Antibody Fv edits against an AMP-binding enzyme from Microbacteriaceae

Target, an AMP-binding enzyme from Microbacteriaceae (possibly one domain of it): MERALASLPGCEACCAVALPDSKLGSIVAVVVEGDADALPTKAQMLGHLRAHLAPQFVPHRLYRAQLLPRTAGGKIRRAAVLDLVTAGEAVRL
Starting antibody Fv, heavy chain (HC) then light chain (LC), each numbered sequentially: VH: QVQLVQSGAEVRKPGASTKVSCKASGYSFTEHAIHWVRQAPGQGLEWMGIIVPFDGSATYAQKLQGRVTMTRDTSTSTVYMELSSLRSEDTAVYYCARTHEPEEGKENPEDYWGQGTLVTVSS VL: QSVLTQPSSVSGTPGQRVTISCSGSSSNIGRANVNWYQQLPGTAPKLLIYGNNKRASGVPDRFSGSKSGTSASLAISGLQSEDEADYYCAAYDLSLRASVFGGGTKLTVL

The predicted pose of the binder on its target:
């Protein structure tokens, strides 16, 4: 999911997280770093993902966040991204 | 309609514990996180932590780590906040809240707050 | 000490425009959205502004928010007596992995 979306210009910084869902038990969401006017549209992101992934691997949700939390070495911290989504700090697309 | 209804006011002695309940209704309980926020008399708002009712996971404010536990009961759609080793400075109104979840194309979201629970710690 | 800094009080007269400042850091306001809450005496806080500058449900358009760098501002135009309340800014802090509040501002309508 992350590699497939990251190949779309503007989506190079993204992170997949697992979220609870009452219907499916757990779903996968991808959070993309960027502002709304700098990112591809939701439709462009989904079209790109569907062209590169089997249907069962397309994420259920997309979010954007202004900045994704990183380590001092620059690696995106998945647990901190999950915290960000849980706290309502990412915008659901 | 979404409601969060909290347990009634409590008086405790220093060193005791308190456990405040927050019963949710009007929405799918396990799909939304609940925050706890407190406010000492005449003071501002202080974030205490957040619980995810689906799996019971919680994150706490650093200054309360070790004294606070947040739990839930999915069968009653209720979250609980327990604060131990109470001190006089823990006297406050305790709120539970389901805060807004921003979504593109949706405008004018709401927060939902419980009515507050006064916990008084006095010797 | 609050992580976010607000003036302790602000005053204005009916019809005027007032602003309430909120000063943070690159770990919170600089990297995360700012929310504003109104608290009337004896009540739970009410969301006014989310996402830096968007109004919550039922909030009149005379309330507006803005953000620049590590600071945010709430503006109230056409001040009314019912606007007398306490106002809090809030933001997520990426370093603390926690929500943080300002110390609150008491708005007095003269």
């Amino acid at each position: 999911m992350e590699r497939a979306l990251a190949s779309l210009p503007g989506c190079e910084a993204c992170c997949a997280v697992a979220l609870p869902d009452s219907k499916l038990g757990s779903i996968v969401a991808v959070v993309v770093e960027g502002d709304a006017d700098a990112l591809p549209t939701k439709a462009q992101m989904l079209g790109h993902l569907r062209a590169h992934l089997a249907p069962q691997f397309v994420p259920h949700r997309l979010y954007r966040a202004q900045l994704l939390p990183r380590t001092a070495g620059g690696k995106i911290r998945r647990a901190a991204v999950l915290d960000l989504v849980t706290a309502g700090e990412a915008v659901r697309l | 309609q979404v409601q969060l209804v909290q347990s009634g006011a409590e008086v405790r002695k220093p060193g005791a514990s308190t456990k405040v309940s927050c019963k949710a209704s009007g929405y799918s309980f396990t799909e939304h996180a609940i925050h706890w926020v407190r406010q000492a008399p005449g003071q501002g708002l202080e974030w205490m932590g957040i619980i995810v009712p689906f799996d019971g996971s919680a994150t706490y404010a650093q200054k309360l780590q070790g004294r606070v536990t947040m739990t839930r009961d999915t069968s009653t759609s209720t979250v609980y906040m327990e604060l131990s080793s109470l001190r006089s400075e823990d006297t406050a109104v305790y709120y539970c809240a389901r805060t807004h979840e921003p979504e593109e194309g949706k405008e004018n979201p709401e927060d939902y707050w419980g009515q507050g629970t006064l916990v008084t710690v006095s010797s | 000490q609050s992580v976010l800094t607000q003036p302790s009080s602000v005053s204005g007269t009916p019809g005027q425009r007032v602003t309430i400042s909120c000063s943070g850091s690159s770990s919170n306001i600089g990297r995360a959205n700012v929310n504003w809450y109104q608290q009337l005496p004896g009540t739970a806080p009410k969301l006014l502004i989310y996402g830096n500058n968007k109004r919550a449900s039922g909030v009149p358009d005379r309330f507006s928010g803005s953000k620049s760098g590590t600071s945010a501002s709430l503006a109230i135009s056409g001040l009314q007596s019912e606007d007398e309340a306490d106002y809090y800014c809030a933001a997520y802090d990426l370093s603390l992995r926690a929500s943080v509040f300002g110390g609150g501002t008491k708005l007095t309508v003269l």

Everything reported here, structures and outcomes alike, was computed by predicting each complex and judging its binding interface; nothing was measured.

Trial 1. The edits were HC His100Tyr + HC Pro102Ala + LC Tyr92Lys. The trio was a far poorer predicted binder than the starting design, which stayed the baseline. In the baseline, HC Pro102, in CDR-H3, packed on target Gly88 and Val91 and paired backbone to backbone with target Arg92. LC Tyr92, in CDR-L3, lay against target Ala87 and Glu89, while HC His100 had only marginal contact with Gly88. The variant was not placed confidently, so its contacts cannot be read. Losing the tyrosine ring and the bulk of proline may have cost packing, but the edits were not separated.

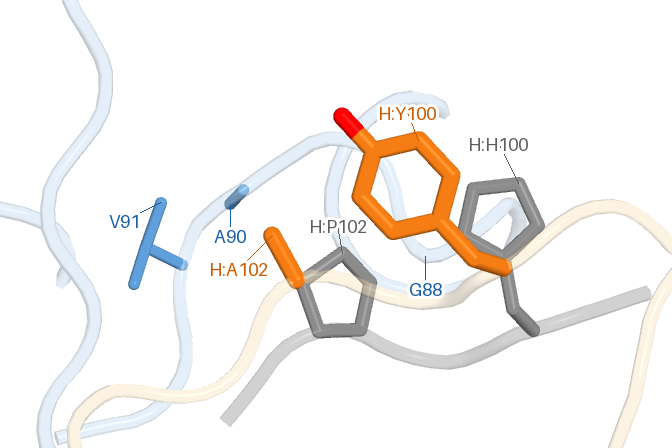
Close-up of HC Pro102Ala and His100Tyr near target Gly88, Ala90 and Val91, with the old side chains gray, the new ones orange and the target blue. These views use one predicted model apiece and draw its polar contacts as dashes; some don't hold up in repeat predictions, and the text doesn't count them.

Trial 2. The edit was LC Leu94Ile, in CDR-L3. Computed binding was essentially unchanged, and the baseline stood. Leucine packed on target Pro69, and isoleucine did the same. The two side chains are equally greasy and similar in size, which probably explains the even result. Nearby, LC Tyr92 also picked up packing on target Leu84.

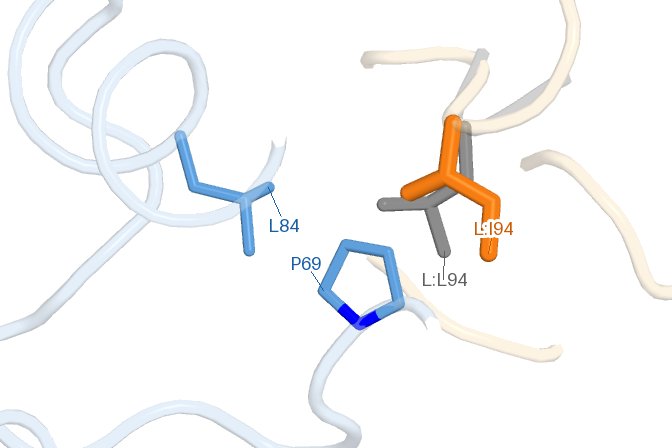
Close-up of LC Leu94Ile with target Pro69 and Leu84.

Trial 3. The edit was LC Tyr92Asp, made alone. It was strongly disfavored by the calculation, so tyrosine was kept. This CDR-L3 residue had packed on target Ala87 and Glu89, and the aspartate variant had no reliable placement. Aspartate has no aromatic ring to cover this surface, and its negative charge would probably sit poorly near target Glu89.

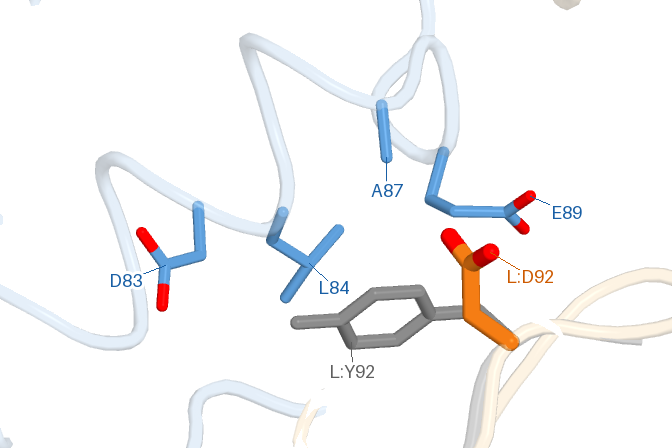
Close-up of LC Tyr92Asp laid onto the baseline's pose, with target Asp83, Leu84, Ala87 and Glu89.

Trial 4. The edits were HC Val52Tyr + HC Glu104Met + LC Arg31Tyr. Predicted affinity was lower, and the baseline was unchanged. HC Glu104, in CDR-H3, had formed a salt bridge with target Arg64, shared a backbone pairing with Arg92 and packed on Leu93. LC Arg31, in CDR-L1, had packed on target Leu67, and HC Val52, in CDR-H2, had lightly touched Pro20 and Thr86. The new complex was too uncertain to show replacement contacts. Uncharged methionine cannot form the salt bridge, a likely part of the loss, though the other two edits may share it.

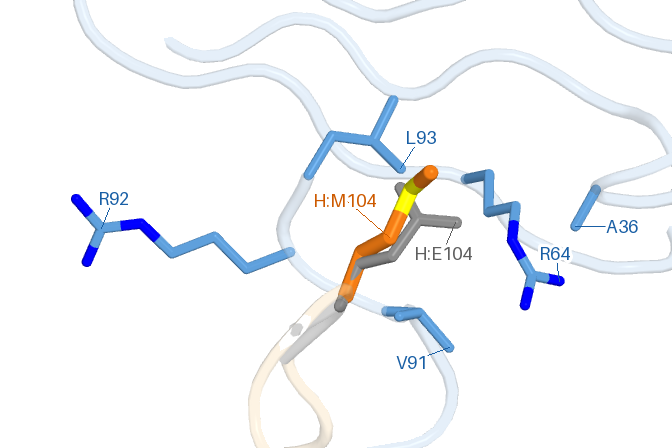
Close-up of HC Glu104Met with target Ala36, Arg64, Val91, Arg92 and Leu93.

Trial 5. The edits were HC Phe54Ala + LC Leu94Gln. Together they were expected to make a much weaker binder, and neither was kept. HC Phe54, in CDR-H2, had packed on target Pro20 and Gly25, and LC Leu94 on Pro69. No trustworthy pose emerged for the pair. Both edits removed greasy surface, which may have mattered in this background, but the result does not say which was responsible.

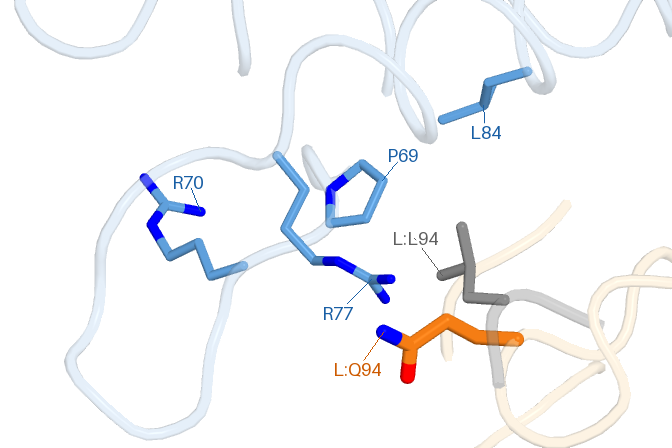
Close-up of LC Leu94Gln laid onto the baseline's pose, with target Pro69, Arg70, Arg77 and Leu84.

Trial 6. The edits were HC Phe54Tyr + LC Asn33Glu. Computed binding went down sharply, leaving the baseline in place. HC Phe54 had covered target Pro20 and Gly25, while LC Asn33, in CDR-L1, sat at the edge of contact with target Glu89. The variant's position on the target was unresolved. Glutamate at LC 33 would bring a second negative charge near Glu89, a plausible source of trouble, though the tyrosine cannot be excluded.

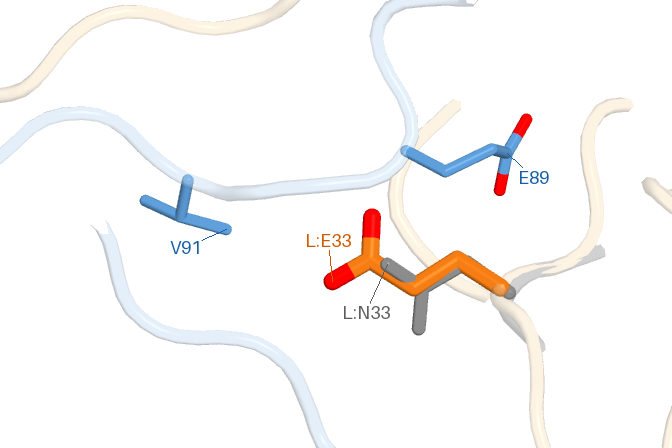
Close-up of LC Asn33Glu laid onto the baseline's pose, with target Glu89 and Val91.

Trial 7. The edits were HC Glu31Val + HC Pro102Glu + LC Tyr92Arg. The combination was a far poorer predicted binder, and none of it was carried forward. HC Glu31, in CDR-H1, had hydrogen-bonded to target Ser22 while lying close to like-charged Asp21. HC Pro102 had packed on Gly88 and Val91, and LC Tyr92 on Ala87 and Glu89. With no dependable pose, the new contacts are unknown. Arginine, like lysine and aspartate before it, lacks tyrosine's ring, so lost aromatic packing may again have contributed.

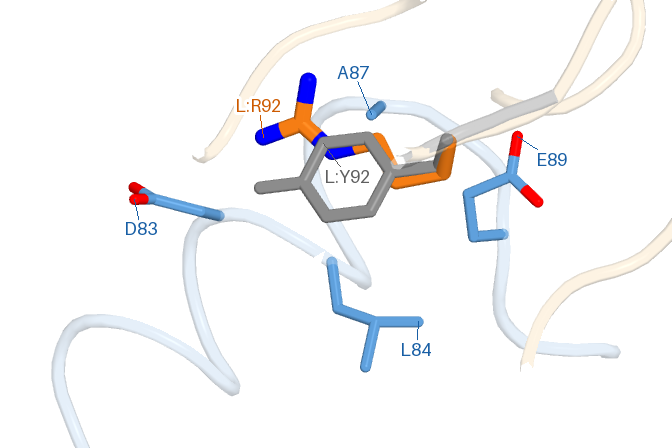
Close-up of LC Tyr92Arg laid onto the baseline's pose, with target Asp83, Leu84, Ala87 and Glu89.

Trial 8. The edits were HC Glu101Gln + HC Pro102Glu + LC Ala32Leu. The trio was favored by the calculation and became the new baseline. In CDR-H3, HC Gln101 gained a side-chain hydrogen bond to the backbone of target Ala90, where glutamate had made no steady contact. HC Glu102 kept the packing on Val91 and the backbone pairing with Arg92, but gave up Gly88. In CDR-L1, LC Leu32 now packed on target Leu84. The added hydrogen bond and greasy contact may both have helped; the credit cannot be divided. HC Pro102Glu is evidently tolerable in this company, despite appearing in Trial 7.

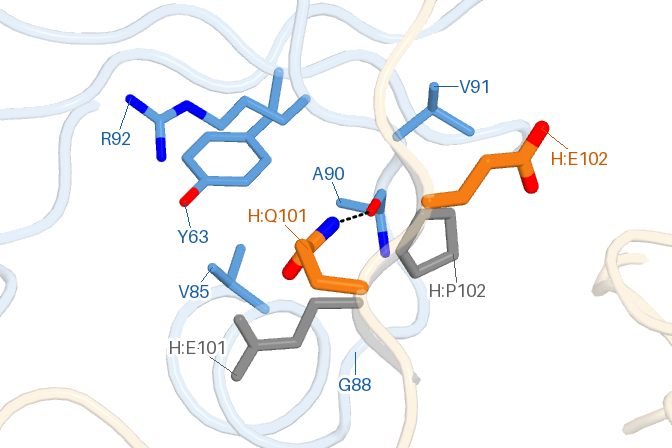
Close-up of HC Pro102Glu and Glu101Gln with target Tyr63, Val85, Gly88, Ala90, Val91 and Arg92.

Trial 9. The edits were HC Glu31Trp + HC Ile50Asp + HC Glu104Arg. Predicted affinity was much lower, and the Trial 8 design remained the baseline. HC Glu31 had hydrogen-bonded to target Ser22, HC Ile50, in CDR-H2, had packed on Thr86, and HC Glu104 had held its salt bridge with Arg64. The variant's pose could not be trusted. Arginine at HC 104 would probably set two positive charges against each other, but the trial does not isolate that edit.

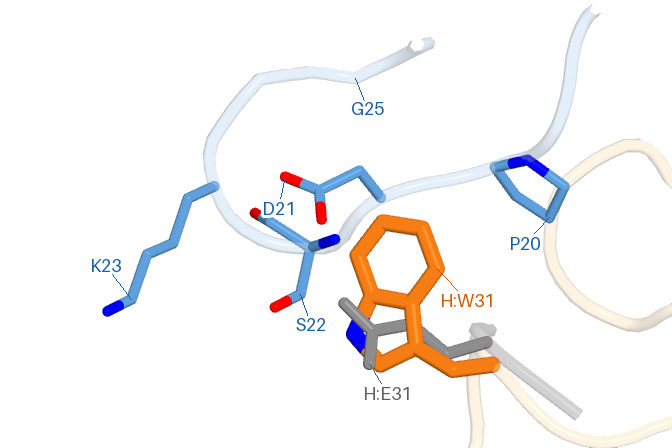
Close-up of HC Glu31Trp laid onto the baseline's pose, with target Pro20, Asp21, Ser22, Lys23 and Gly25.

Trial 10. The edits were HC Phe54Leu + LC Arg31Trp. The pair was expected to be a stronger binder, and both changes entered the baseline. HC Leu54 left target Gly25 and packed on Pro20, Asp21 and Ser22, while LC Trp31 stayed on Leu67, as arginine had. HC Glu31 moved out of contact with Asp21. Meanwhile HC Ile50 and Thr99 reached target Ala87, and HC Asp55 reached Pro20. This broader heavy-chain packing may explain the gain, which belongs to the pair.

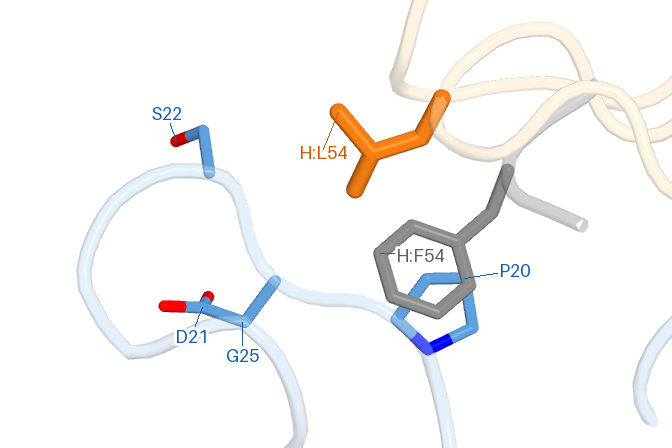
Close-up of HC Phe54Leu with target Pro20, Asp21, Ser22 and Gly25.

Trial 11. The edit was HC Leu54Ala, made alone. It was a better predicted binder and became the baseline. Alanine still touched target Pro20 and Asp21 but no longer Ser22. In exchange, HC Thr30 hydrogen-bonded to and packed on Ser22, and HC Val52 packed on Pro20. The smaller side chain probably made room for these neighbors. Alanine had also appeared in losing Trial 5, but there it came with another edit and in an earlier background.

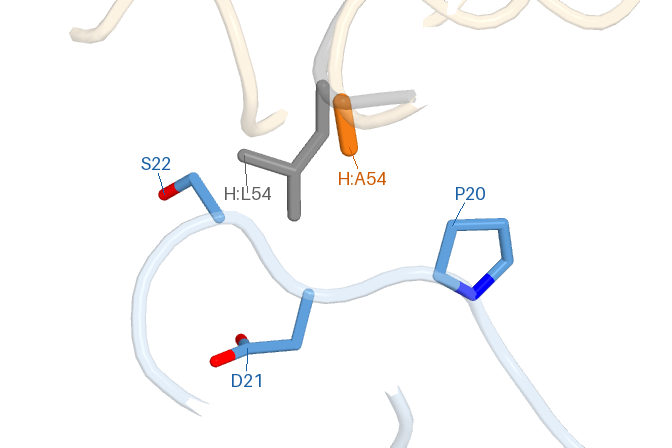
Close-up of HC Leu54Ala with target Pro20, Asp21 and Ser22.

Trial 12. The edits were HC Glu31Asp + HC Asn108Arg. Computed binding held level, so the baseline was retained. Neither position, one in CDR-H1 and the other in CDR-H3, had steady target contact before or after, which fits the flat result. HC Ile50 lost its packing on target Ala87, with no clear penalty.

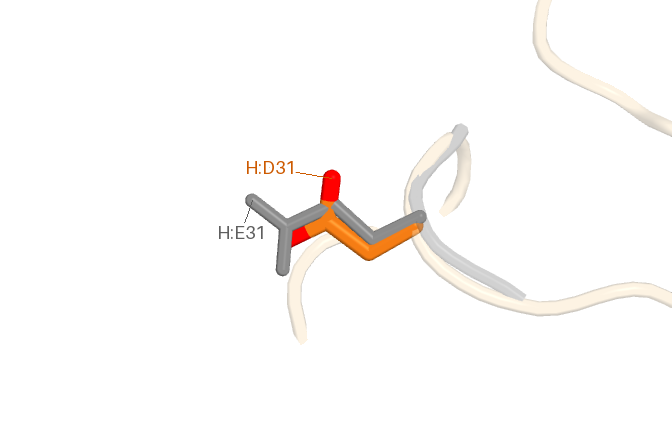
Close-up of HC Glu31Asp, with no target residue close enough to be drawn.

Trial 13. The edits were HC Asp55Glu + LC Asn33Gln + LC Leu94Ile. The calculation disfavored this set, and it was dropped. Yet HC Glu55 still packed on target Pro20, LC Ile94 still packed on Pro69, and LC Gln33 gained hydrogen bonds to the side chain and backbone of Glu89. The contacts do not explain the decline.

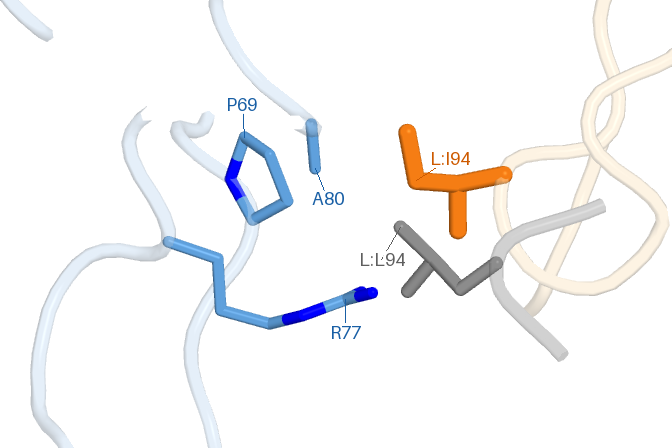
Close-up of LC Leu94Ile with target Pro69, Arg77 and Ala80.

Trial 14. The edit was HC Glu31Asp, this time by itself. It made no real difference to predicted affinity, and glutamate stayed. Both side chains carry a negative charge and neither steadily met the target, so near-equivalence is unsurprising.

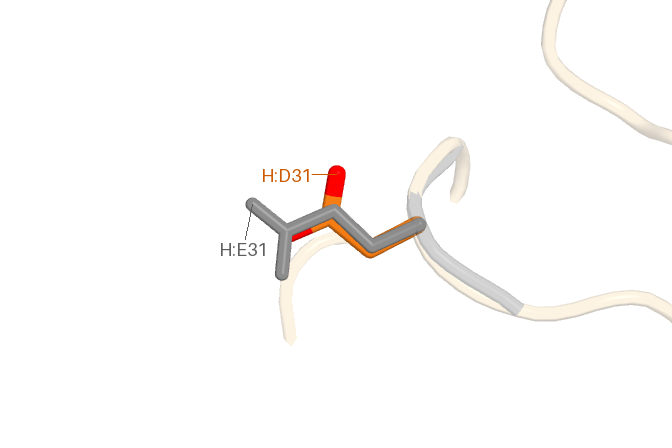
Close-up of HC Glu31Asp, with no target residue close enough to be drawn.

Trial 15. The edit was HC Ile50Val. It was a poorer predicted binder, and isoleucine was retained. In CDR-H2, isoleucine had packed on target Thr86 and Ala87; valine only grazed Thr86, and HC Thr99 also came away from Ala87. Valine is one carbon smaller, which probably left this patch underfilled.

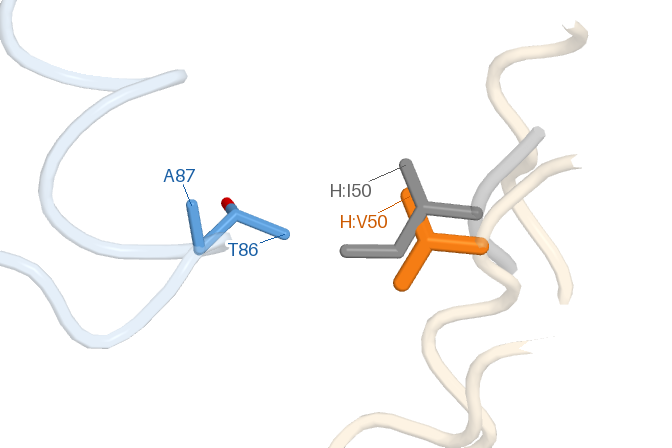
Close-up of HC Ile50Val with target Thr86 and Ala87.

Trial 16. The edit was LC Leu94Gln, alone. Predicted affinity barely moved, and the baseline kept leucine. Glutamine still packed on target Pro69, while its side chain hydrogen-bonded to the backbone of Arg70 and its own backbone bonded to Arg77. The polar gains may have been offset by the loss of a greasier side chain.

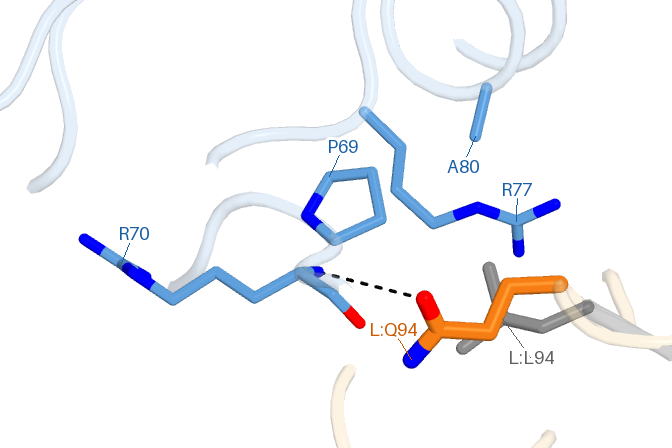
Close-up of LC Leu94Gln with target Pro69, Arg70, Arg77 and Ala80.

Trial 17. The edits were HC Glu107Lys + LC Trp31Arg + LC Leu94Gln. Computed binding went up, and all three were adopted. LC Arg31, a return to the starting residue, exchanged tryptophan's broad packing on target Leu67, Leu68, Pro69 and Arg70 for a salt bridge with Glu33 and a hydrogen bond to the backbone of Leu68, though it sat close to like-charged Arg70. LC Gln94 packed on Pro69 and Arg77 and hydrogen-bonded to both Arg77 and the backbone of Arg70. HC Lys107 made no steady contact. The new salt bridge is a likely contributor, but the trio was not separated.

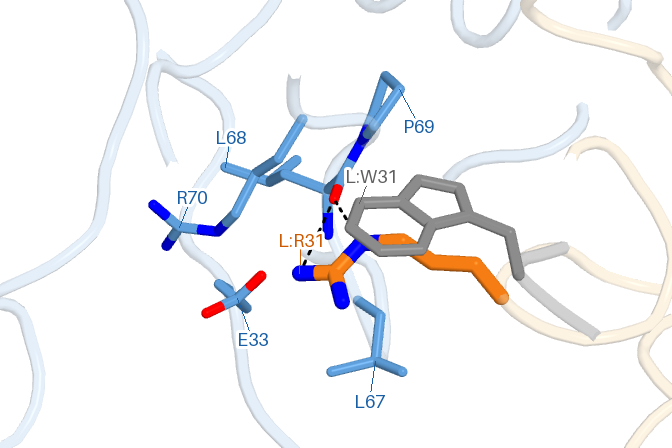
Close-up of LC Trp31Arg with target Glu33, Leu67, Leu68, Pro69 and Arg70.

The Trial 17 design was the overall best, with predicted binding far stronger than the start's. It carries HC Phe54Ala, Glu101Gln, Pro102Glu and Glu107Lys, with LC Ala32Leu and Leu94Gln.

Final design, HC then LC: VH: QVQLVQSGAEVRKPGASTKVSCKASGYSFTEHAIHWVRQAPGQGLEWMGIIVPADGSATYAQKLQGRVTMTRDTSTSTVYMELSSLRSEDTAVYYCARTHQEEEGKKNPEDYWGQGTLVTVSS VL: QSVLTQPSSVSGTPGQRVTISCSGSSSNIGRLNVNWYQQLPGTAPKLLIYGNNKRASGVPDRFSGSKSGTSASLAISGLQSEDEADYYCAAYDQSLRASVFGGGTKLTVL

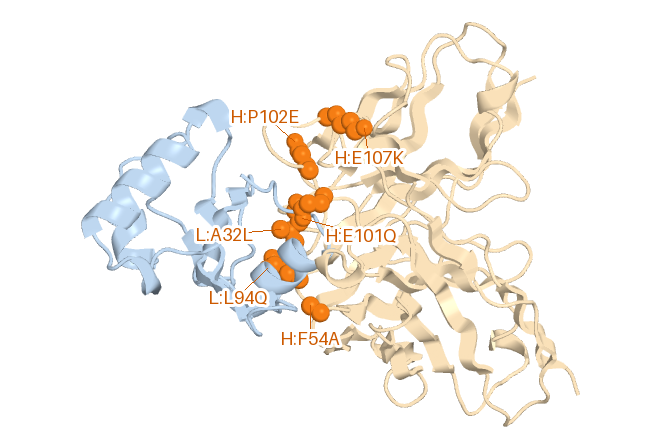
The whole final complex, with the target pale blue, the binder pale orange and the side chains that differ from the start shown as orange spheres.

What the predictions favor is a binder that matches both the greasy and the charged patches of this target. The clearest evidence comes from single edits. LC 92 wants tyrosine: aspartate alone was heavily penalized, and lysine and arginine appeared only in losing groups. HC 50 wants isoleucine to fill the patch at target Thr86 and Ala87; valine fell short, and aspartate failed in a group. HC 54 favors alanine over leucine in the later background, where neighbors can reach target Pro20 and Ser22.

Other lessons are more tentative. An acid at HC 104 suits target Arg64, and both methionine and arginine there belonged to losing groups. At LC 31, arginine can pair with target Glu33, though tryptophan also appeared in a winning pair. HC Gln101 and Glu102 and LC Leu32 improved the design together, so their separate worth is unknown. LC 94 tolerates leucine, isoleucine or glutamine, and HC 31 accepts aspartate for glutamate. It seems wise to avoid extra negative charge near target Glu89, positive charge facing Arg64, and the loss of the ring at LC 92.